Interviewer: The target is a VOC domain-containing protein from Bacillales: MISKIGQIMVYVNDQDQAVKFWTEMVGFQVIAEENNGEMRWIEIAPTKEAETSIILHDKELVAKMSPGLHLGTPSLMFFTENFEALHSHLTSHNITVGEVVTMPSGRVFNFADYEENYFAVMEK

The starting nanobody, numbered sequentially along its chain: QVQLVESGGGLVQAGGSLRLSCAASGFTVSGRSMYWYRQAPGKEREWVAAIYSVGDRTEYADSVKGRFTISRDNAKNTVYLQMNSLKPEDTAVYYCYVLMSLQYWGQGTQVTVSA

The predicted pose of the binder on its target:
């Protein structure tokens, strides 16, 4: 039986810019980075103790090595205990953010990375 | 291309009824959480009703509970808001909304309830 979701693959055109975005704008940490000479693998997560991490992969290289793999950005909902601080930080750095919408479950907005991939975040 | 188009608004006397429609294209409403919001002049947009992806469970703001009913017709790819026992304070532009990786709003439909 599956016990957890361990890693989520996010495919990007520029891994260095993606790391910069996720660390500086969103506050993730680089957990590990490996390079086998053909492929660079960057693991990021909110904390080192996070149960699930994101793997940033080079989109063009993965398309070549795994033809037919769907490389689109998955629909991800992040949770935060620092909703207003995150929103202000992204806004003050001119990151694309959507409207703050109040749902029964809490407040939500979406934001775009440097490559126009969108992610949602909900207040915990 | 995802699009939401509301219709069915109009002028109605207090105590009357209206049914709003939200026609969706570019995605299927089946299996999606769909929402109605409203905005009165000079006020912030407020949540009215939700129909959730699992089991078509519904939820309503306290101000409309018992009077409004959200539903969907998967064959028509349309979400409805049945509004009964309308009050002047229900006067607003009503919006359909869905959140996927992007937020999508319809253009809104005006509901005016006269005393």
């Amino acid at each position: 039986m599956i016990s957890k979701i361990g890693q989520i693959m996010v495919y990007v055109n520029d891994q260095d810019q993606a790391v910069k975005f996720w660390t500086e704008m969103v506050g993730f940490q680089v957990i590990a980075e490996e390079n086998n000479g053909e492929m660079r693998w960057i693991e990021i997560a909110p904390t080192k103790e996070a149960e699930t991490s994101i793997i940033l992969h080079d989109k063009e290289l993965v398309a070549k090595m795994s033809p037919g793999l769907h490389l689109g950005t998955p629909s991800l909902m992040f949770f935060t205990e620092n909703f207003e601080a995150l929103h202000s930080h992204l806004t003050s750095h001119n990151i694309t953010v959507g409207e703050v919408v109040t749902m029964p479950s809490g407040r939500v907005f979406n934001f775009a990375d440097y490559e126009e991939n969108y992610f949602a975040v909900m207040e915990k | 291309q995802v699009q939401l188009v509301e219709s069915g608004g109009g002028l109605v006397q207090a105590g009357g009824s209206l049914r709003l429609s939200c026609a969706a294209s570019g995605f299927t409403v089946s299996g999606r959480s769909m929402y109605w919001y409203r905005q009165a002049p000079g006020k912030e947009r407020e949540w009215v009703a939700a129909i959730y992806s699992v089991g078509d469970r519904t939820e309503y703001a306290d101000s409309v509970k018992g009077r409004f009913t959200i539903s969907r017709d998967n064959a028509k790819n349309t979400v409805y808001l049945q509004m009964n026992s309308l009050k002047p304070e229900d006067t607003a532009v009503y919006y359909c909304y869905v959140l996927m990786s992007l937020q999508y709003w319809g253009q809104g439909t005006q509901v005016t309830v006269s005393a």

Designer: Nothing here is measured; every structure and outcome is a computed prediction.

Interviewer: Take Tyr97Trp with Ser101Pro, both in the binder's CDR3. Is this mutant a stronger binder, a weaker one, or unchanged?

Designer: Stronger, by prediction, so it becomes the baseline. Trp97 keeps tyrosine's contacts with the target's Val101 and Met103 and also reaches Val108. Pro101 retains serine's backbone hydrogen bond to target Asn110 while settling against Ser75, Leu76 and Ala120. Both add nonpolar contact, but this mutant cannot divide the credit between them.

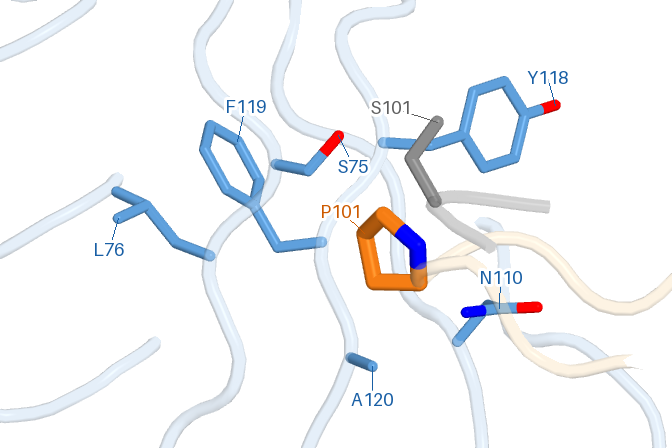
Ser101Pro near target Ser75, Leu76, Asn110 and Ala120, with the old side chain gray, the new one orange and target residues blue. Here and below, any dashes link polar atoms that lie close in one sampled model; a bond that most other predictions lack is treated as absent in the text.

Interviewer: Were the binder to carry Met100Arg in CDR3, how would it fare?

Designer: Likely better, and we carry it forward. Methionine only grazes target Ser75, whereas arginine lies against it and hydrogen bonds to the Leu76 backbone. A long side chain with a polar tip seems to suit this spot. The binder's Leu99 also gains a backbone hydrogen bond to Asn110, though binder Glu59, Trp97 and Pro101 lose touch with Pro104, Val108 and Ser75, respectively.

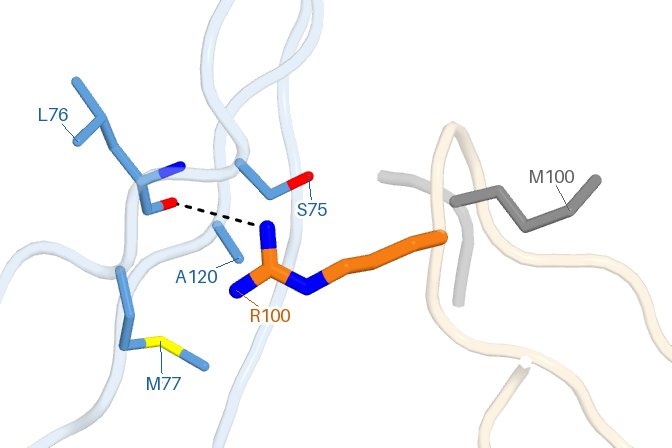
Met100Arg near target Ser75, Leu76 and Met77, with the old binder laid onto the new pose.

Interviewer: Does Pro101Leu with Leu102Val help or hurt?

Designer: It hurts the prediction badly, so the baseline stays. There, both CDR3 residues rest on target Tyr118, and Pro101 has its backbone bond to Asn110. The mutant has no reliable placement on the target. Losing proline's rigidity or leucine's reach could be responsible, but the two aren't separated here.

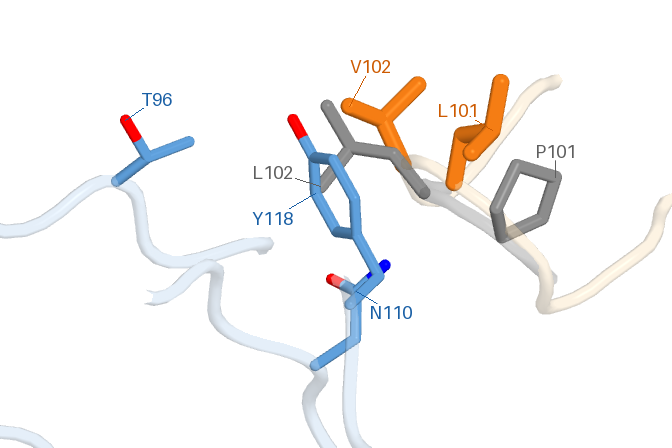
Pro101Leu and Leu102Val, with target Thr96, Asn110 and Tyr118.

Interviewer: How would you classify Trp97Tyr, which restores the starting residue?

Designer: As a much weaker predicted binder, so tryptophan stays. Tyrosine touches the same target residues, Val101 and Met103. Nearby, binder Leu99 picks up Met103, and Arg100 exchanges its Ser75 packing and Leu76 bond for a Ser75 hydrogen bond and contact with Met77. These shifts don't readily explain so large a drop; perhaps tryptophan's broader ring supports the loop better.

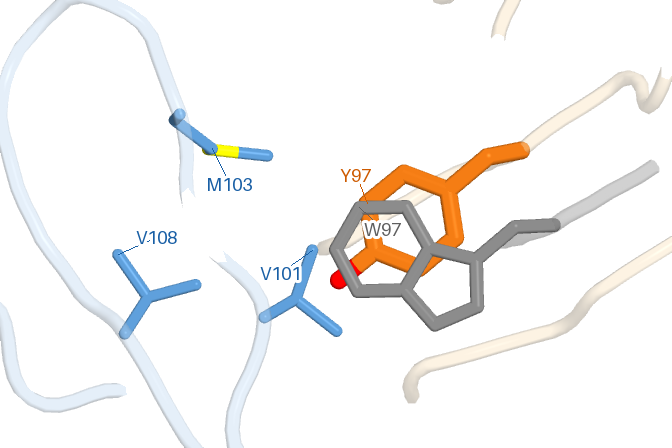
Trp97Tyr beside target Val101, Met103 and Val108.

Interviewer: How would a binder with Glu59Arg, in CDR2, compare with the baseline?

Designer: Likely on par, and we keep glutamate. Either side chain just brushes target Pro104. Reversing the charge makes little predicted difference, which suggests this position lies at the margin of the interface, without an important charged partner.

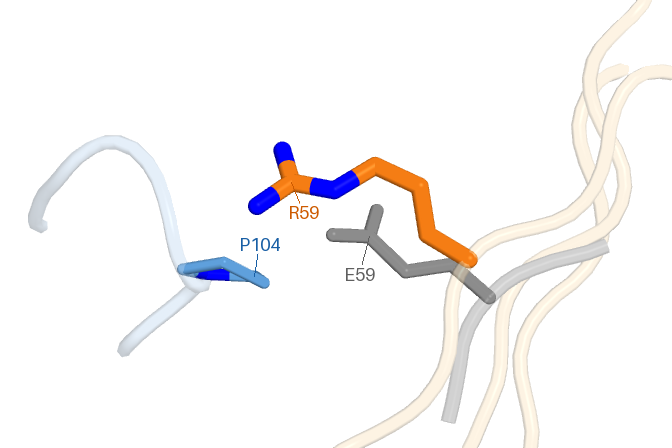
Glu59Arg beside target Pro104.

Interviewer: Is Leu99Asp, in CDR3, a help or a hindrance?

Designer: A severe hindrance in the prediction, and it is dropped. Leucine sits against target Val108 and bonds to Asn110 through its backbone. With aspartate, no dependable complex emerges. A charged group would probably have to shed water to sit on this nonpolar surface, with little to compensate.

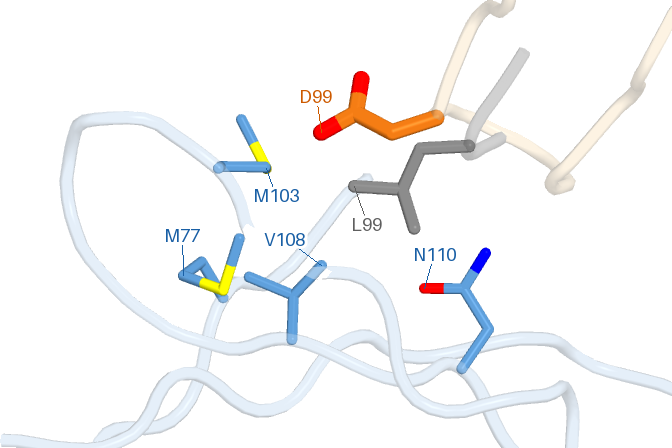
Leu99Asp among target Met77, Met103, Val108 and Asn110.

Interviewer: Where does Tyr35Val, in CDR1, fall: stronger, weaker or unchanged?

Designer: Essentially unchanged in predicted binding, so Tyr35 remains. Its ring leans on target Met103, which the shorter valine hardly reaches. Meanwhile, the binder's Ala50 and Glu59 close in on Pro104. Those contacts may offset the loss, or the ring may contribute little to begin with.

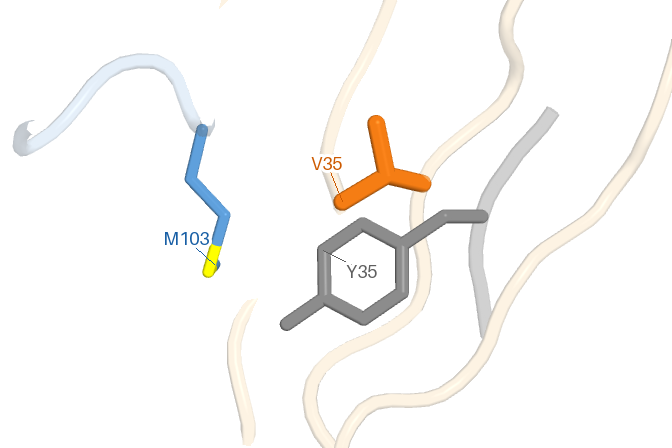
Tyr35Val beside target Met103.

Interviewer: Suppose the binder carries both Tyr35Phe and Arg100Asn. How does it do?

Designer: Likely worse, and neither is kept. Phe35 preserves the contact with target Met103. Asn100 gives up arginine's Ser75 contact and Leu76 backbone bond, and only skims Ala120. Since position 35 tolerates even valine, I suspect the shortened side chain at 100, although this pair doesn't isolate it.

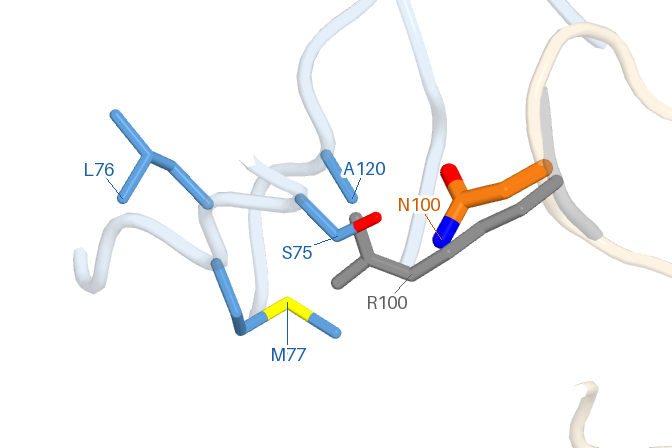
Arg100Asn near target Ser75, Leu76, Met77 and Ala120.

Interviewer: Does Trp97Phe do good or harm?

Designer: Harm, according to the model, so the baseline holds. Phenylalanine keeps target Val101 but loses Met103, while binder Arg100 gains a hydrogen bond to Ser75 and Gln103 meets Gly98. Both smaller aromatics fall short of tryptophan, suggesting that ring size matters. The contacts don't explain why tyrosine, which keeps Met103, suffers more.

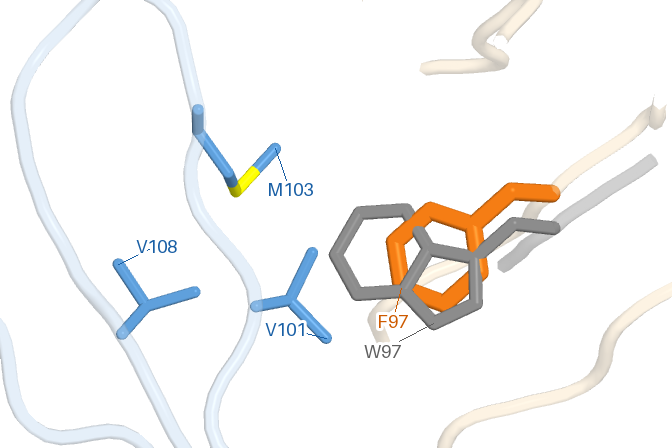
Trp97Phe beside target Val101, Met103 and Val108.

Interviewer: Which bin does Leu99Phe belong in: stronger, weaker or no change?

Designer: Stronger, as computed, and it is the new baseline. Phenylalanine keeps the Val108 contact and the backbone bond to Asn110, and extends its packing to target Phe109, Asn110 and Ala120. The broad nonpolar ring appears to cover these strands more fully than leucine. Next door, binder Arg100 trades its Ser75 packing and Leu76 bond for hydrogen bonding to Ser75.

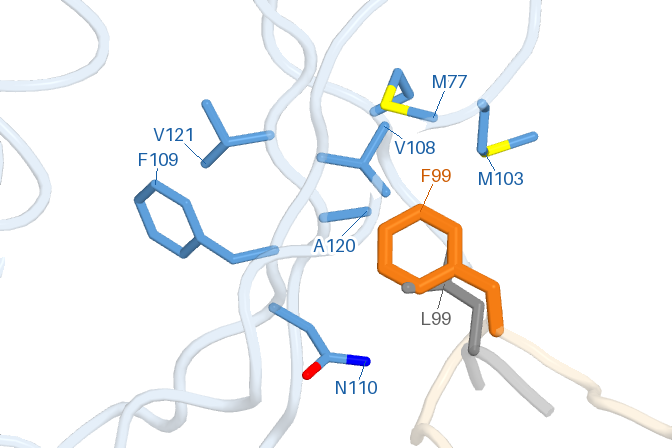
Leu99Phe among target Val108, Phe109, Asn110 and Ala120.

Interviewer: What would you expect of a binder with Leu102Trp?

Designer: It likely beats the baseline, and takes its place. Leucine rests only on target Tyr118. Tryptophan keeps that contact and spreads across Thr96, Val97, Gly98, Asn110 and Phe111, apparently bridging a target loop and the neighbouring strands. The binder's Gln103 also comes to lie against Asn110 and hydrogen bond to it.

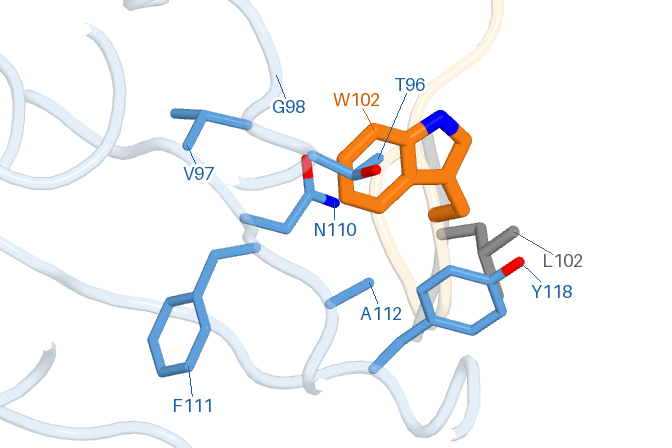
Leu102Trp among target Thr96, Val97, Gly98, Asn110, Phe111 and Tyr118.

Interviewer: Do Trp97Asp and Arg100Gln together help or hurt?

Designer: They hurt predicted binding greatly, and both are discarded. Asp97 makes no lasting contact where tryptophan covers target Val101 and Met103. Gln100 touches Ala120 but lacks arginine's bonds to the side chain and backbone of Ser75. Binder Phe99 picks up Val101 and Met103, and Gln103 adds a backbone bond to Asn110, but framework Trp105 loses its bond to target Glu99. Removing the large ring plausibly matters, though either mutation could contribute.

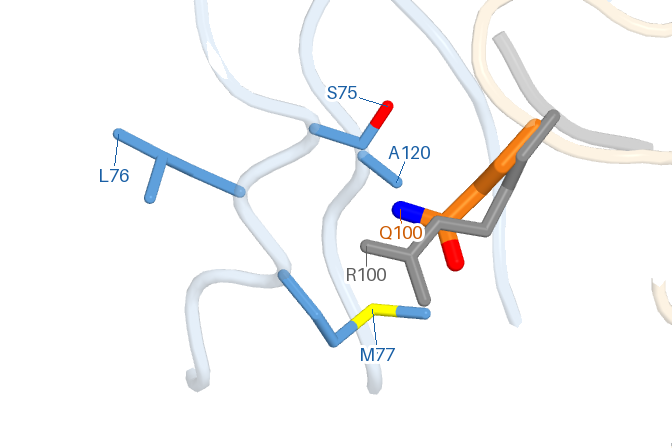
Arg100Gln near target Ser75, Leu76, Met77 and Ala120.

Interviewer: Is the CDR3 mutant Gln103Val stronger, weaker or about the same?

Designer: Far weaker in the model, so glutamine stays. It lies against target Gly98 and Asn110, hydrogen bonding to Asn110 and the Glu99 backbone. Valine is shorter, has no side-chain group for such bonds, and scarcely reaches Gly98 or Asn110. The site seems to need both reach and suitable polar groups.

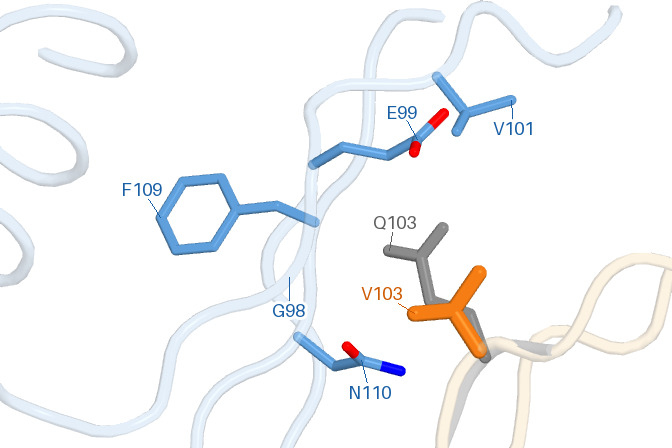
Gln103Val near target Gly98, Glu99 and Asn110.

Interviewer: If the binder had Phe99Gly, how would it stand against the baseline?

Designer: Likely much worse, and we retain phenylalanine. The ring that covers target Val108, Phe109, Asn110 and Ala120 is gone, and the model cannot place the binder with confidence. Glycine may also loosen the loop. Taken with aspartate, leucine and phenylalanine, this points to a need for nonpolar bulk at 99.

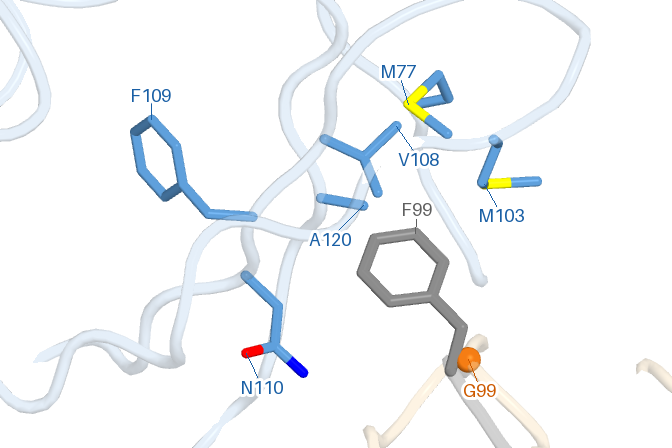
Phe99Gly among target Val108, Phe109, Asn110 and Ala120.

Interviewer: Would Pro101Tyr help or hurt?

Designer: It is predicted to hurt a great deal, so proline is kept. Proline touches target Tyr118 and makes the backbone bond to Asn110; tyrosine holds no consistent contact. Binder Phe99 shifts from Phe109 and Asn110 toward Met77 and Met103, and Arg100 loses its bond to the Ser75 backbone. I infer that a compact residue here lets the loop seat properly, as serine also allows the Asn110 bond.

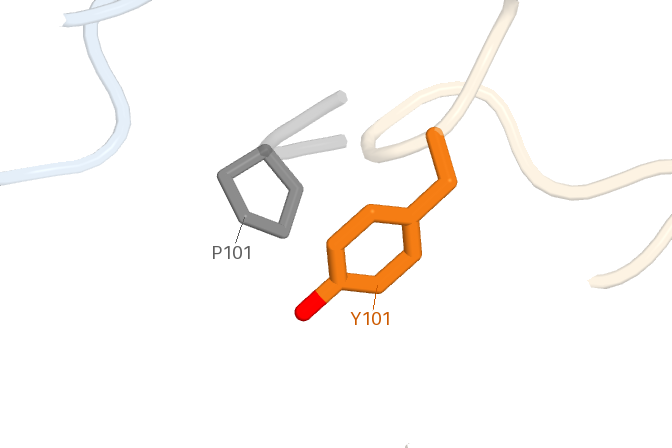
Pro101Tyr with the old binder laid onto the new pose and no target residue near enough to draw.

Interviewer: How would you sort Gln103Lys?

Designer: As a far weaker predicted binder, leaving the baseline in place. Glutamine fits against target Gly98 and bonds to Asn110 and the Glu99 backbone, but lysine yields no trustworthy arrangement, despite the acidic Glu99 nearby. With valine also faring poorly, the likely preference is for a neutral amide that can both donate and accept hydrogen bonds.

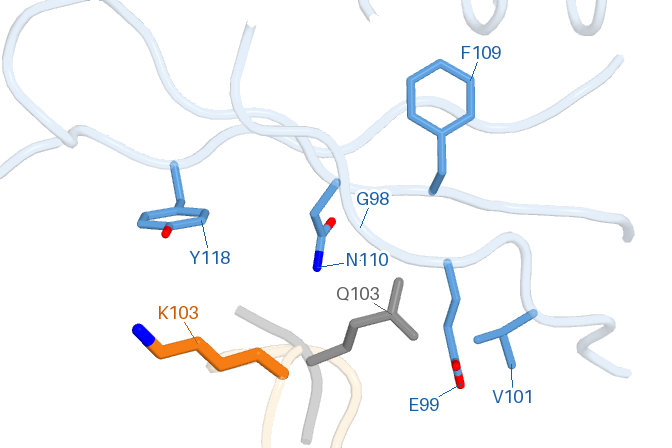
Gln103Lys near target Gly98, Glu99 and Asn110.

Interviewer: Which design comes out best overall?

Designer: The one carrying Tyr97Trp, Leu99Phe, Met100Arg, Ser101Pro and Leu102Trp, all in CDR3. It is predicted to bind far better than the starting nanobody, with a confidently modelled interface.

Its sequence is: QVQLVESGGGLVQAGGSLRLSCAASGFTVSGRSMYWYRQAPGKEREWVAAIYSVGDRTEYADSVKGRFTISRDNAKNTVYLQMNSLKPEDTAVYYCWVFRPWQYWGQGTQVTVSA

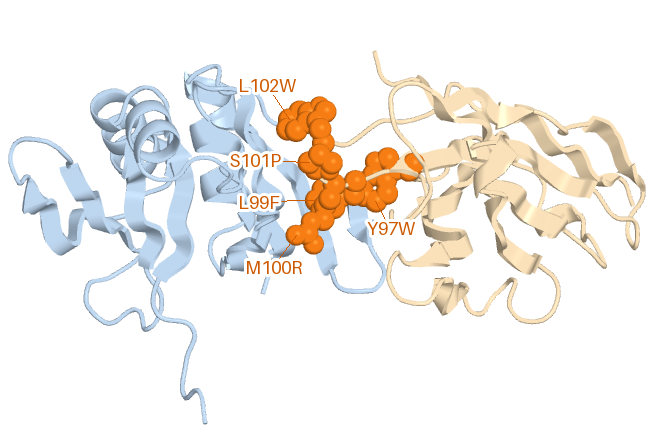
The final complex, with the target pale blue, the binder pale orange and side chains that differ from the start as orange spheres.

Interviewer: What does this target want from a binder?

Designer: The predictions favor large aromatic side chains at three CDR3 positions: Trp97 over target Val101 and Met103, Phe99 over Val108 through Asn110 and Ala120, and Trp102 between the Thr96 loop and Tyr118. Around them, they favor a long hydrogen bond donor, Arg100, at Ser75, a compact Pro101 against Tyr118, and the amide of Gln103 bonding to Asn110 and the Glu99 backbone. The backbones of binder residues 99 and 101 also bond to Asn110.

The framework contributes too, though these positions are never varied. Tyr37 touches target Val101 and bonds to the Thr102 backbone, Arg45 forms a salt bridge with Glu99, Trp47 rests on Pro104, and Trp105 contacts Glu99 and Val101. Binder positions 35 and 59 look more forgiving.

The predictions argue against smaller rings at 97, aspartate or glycine at 99, a bulky ring at 101, and valine or lysine at 103. Shorter amides at 100 also look unfavorable, although they appear only alongside other mutations.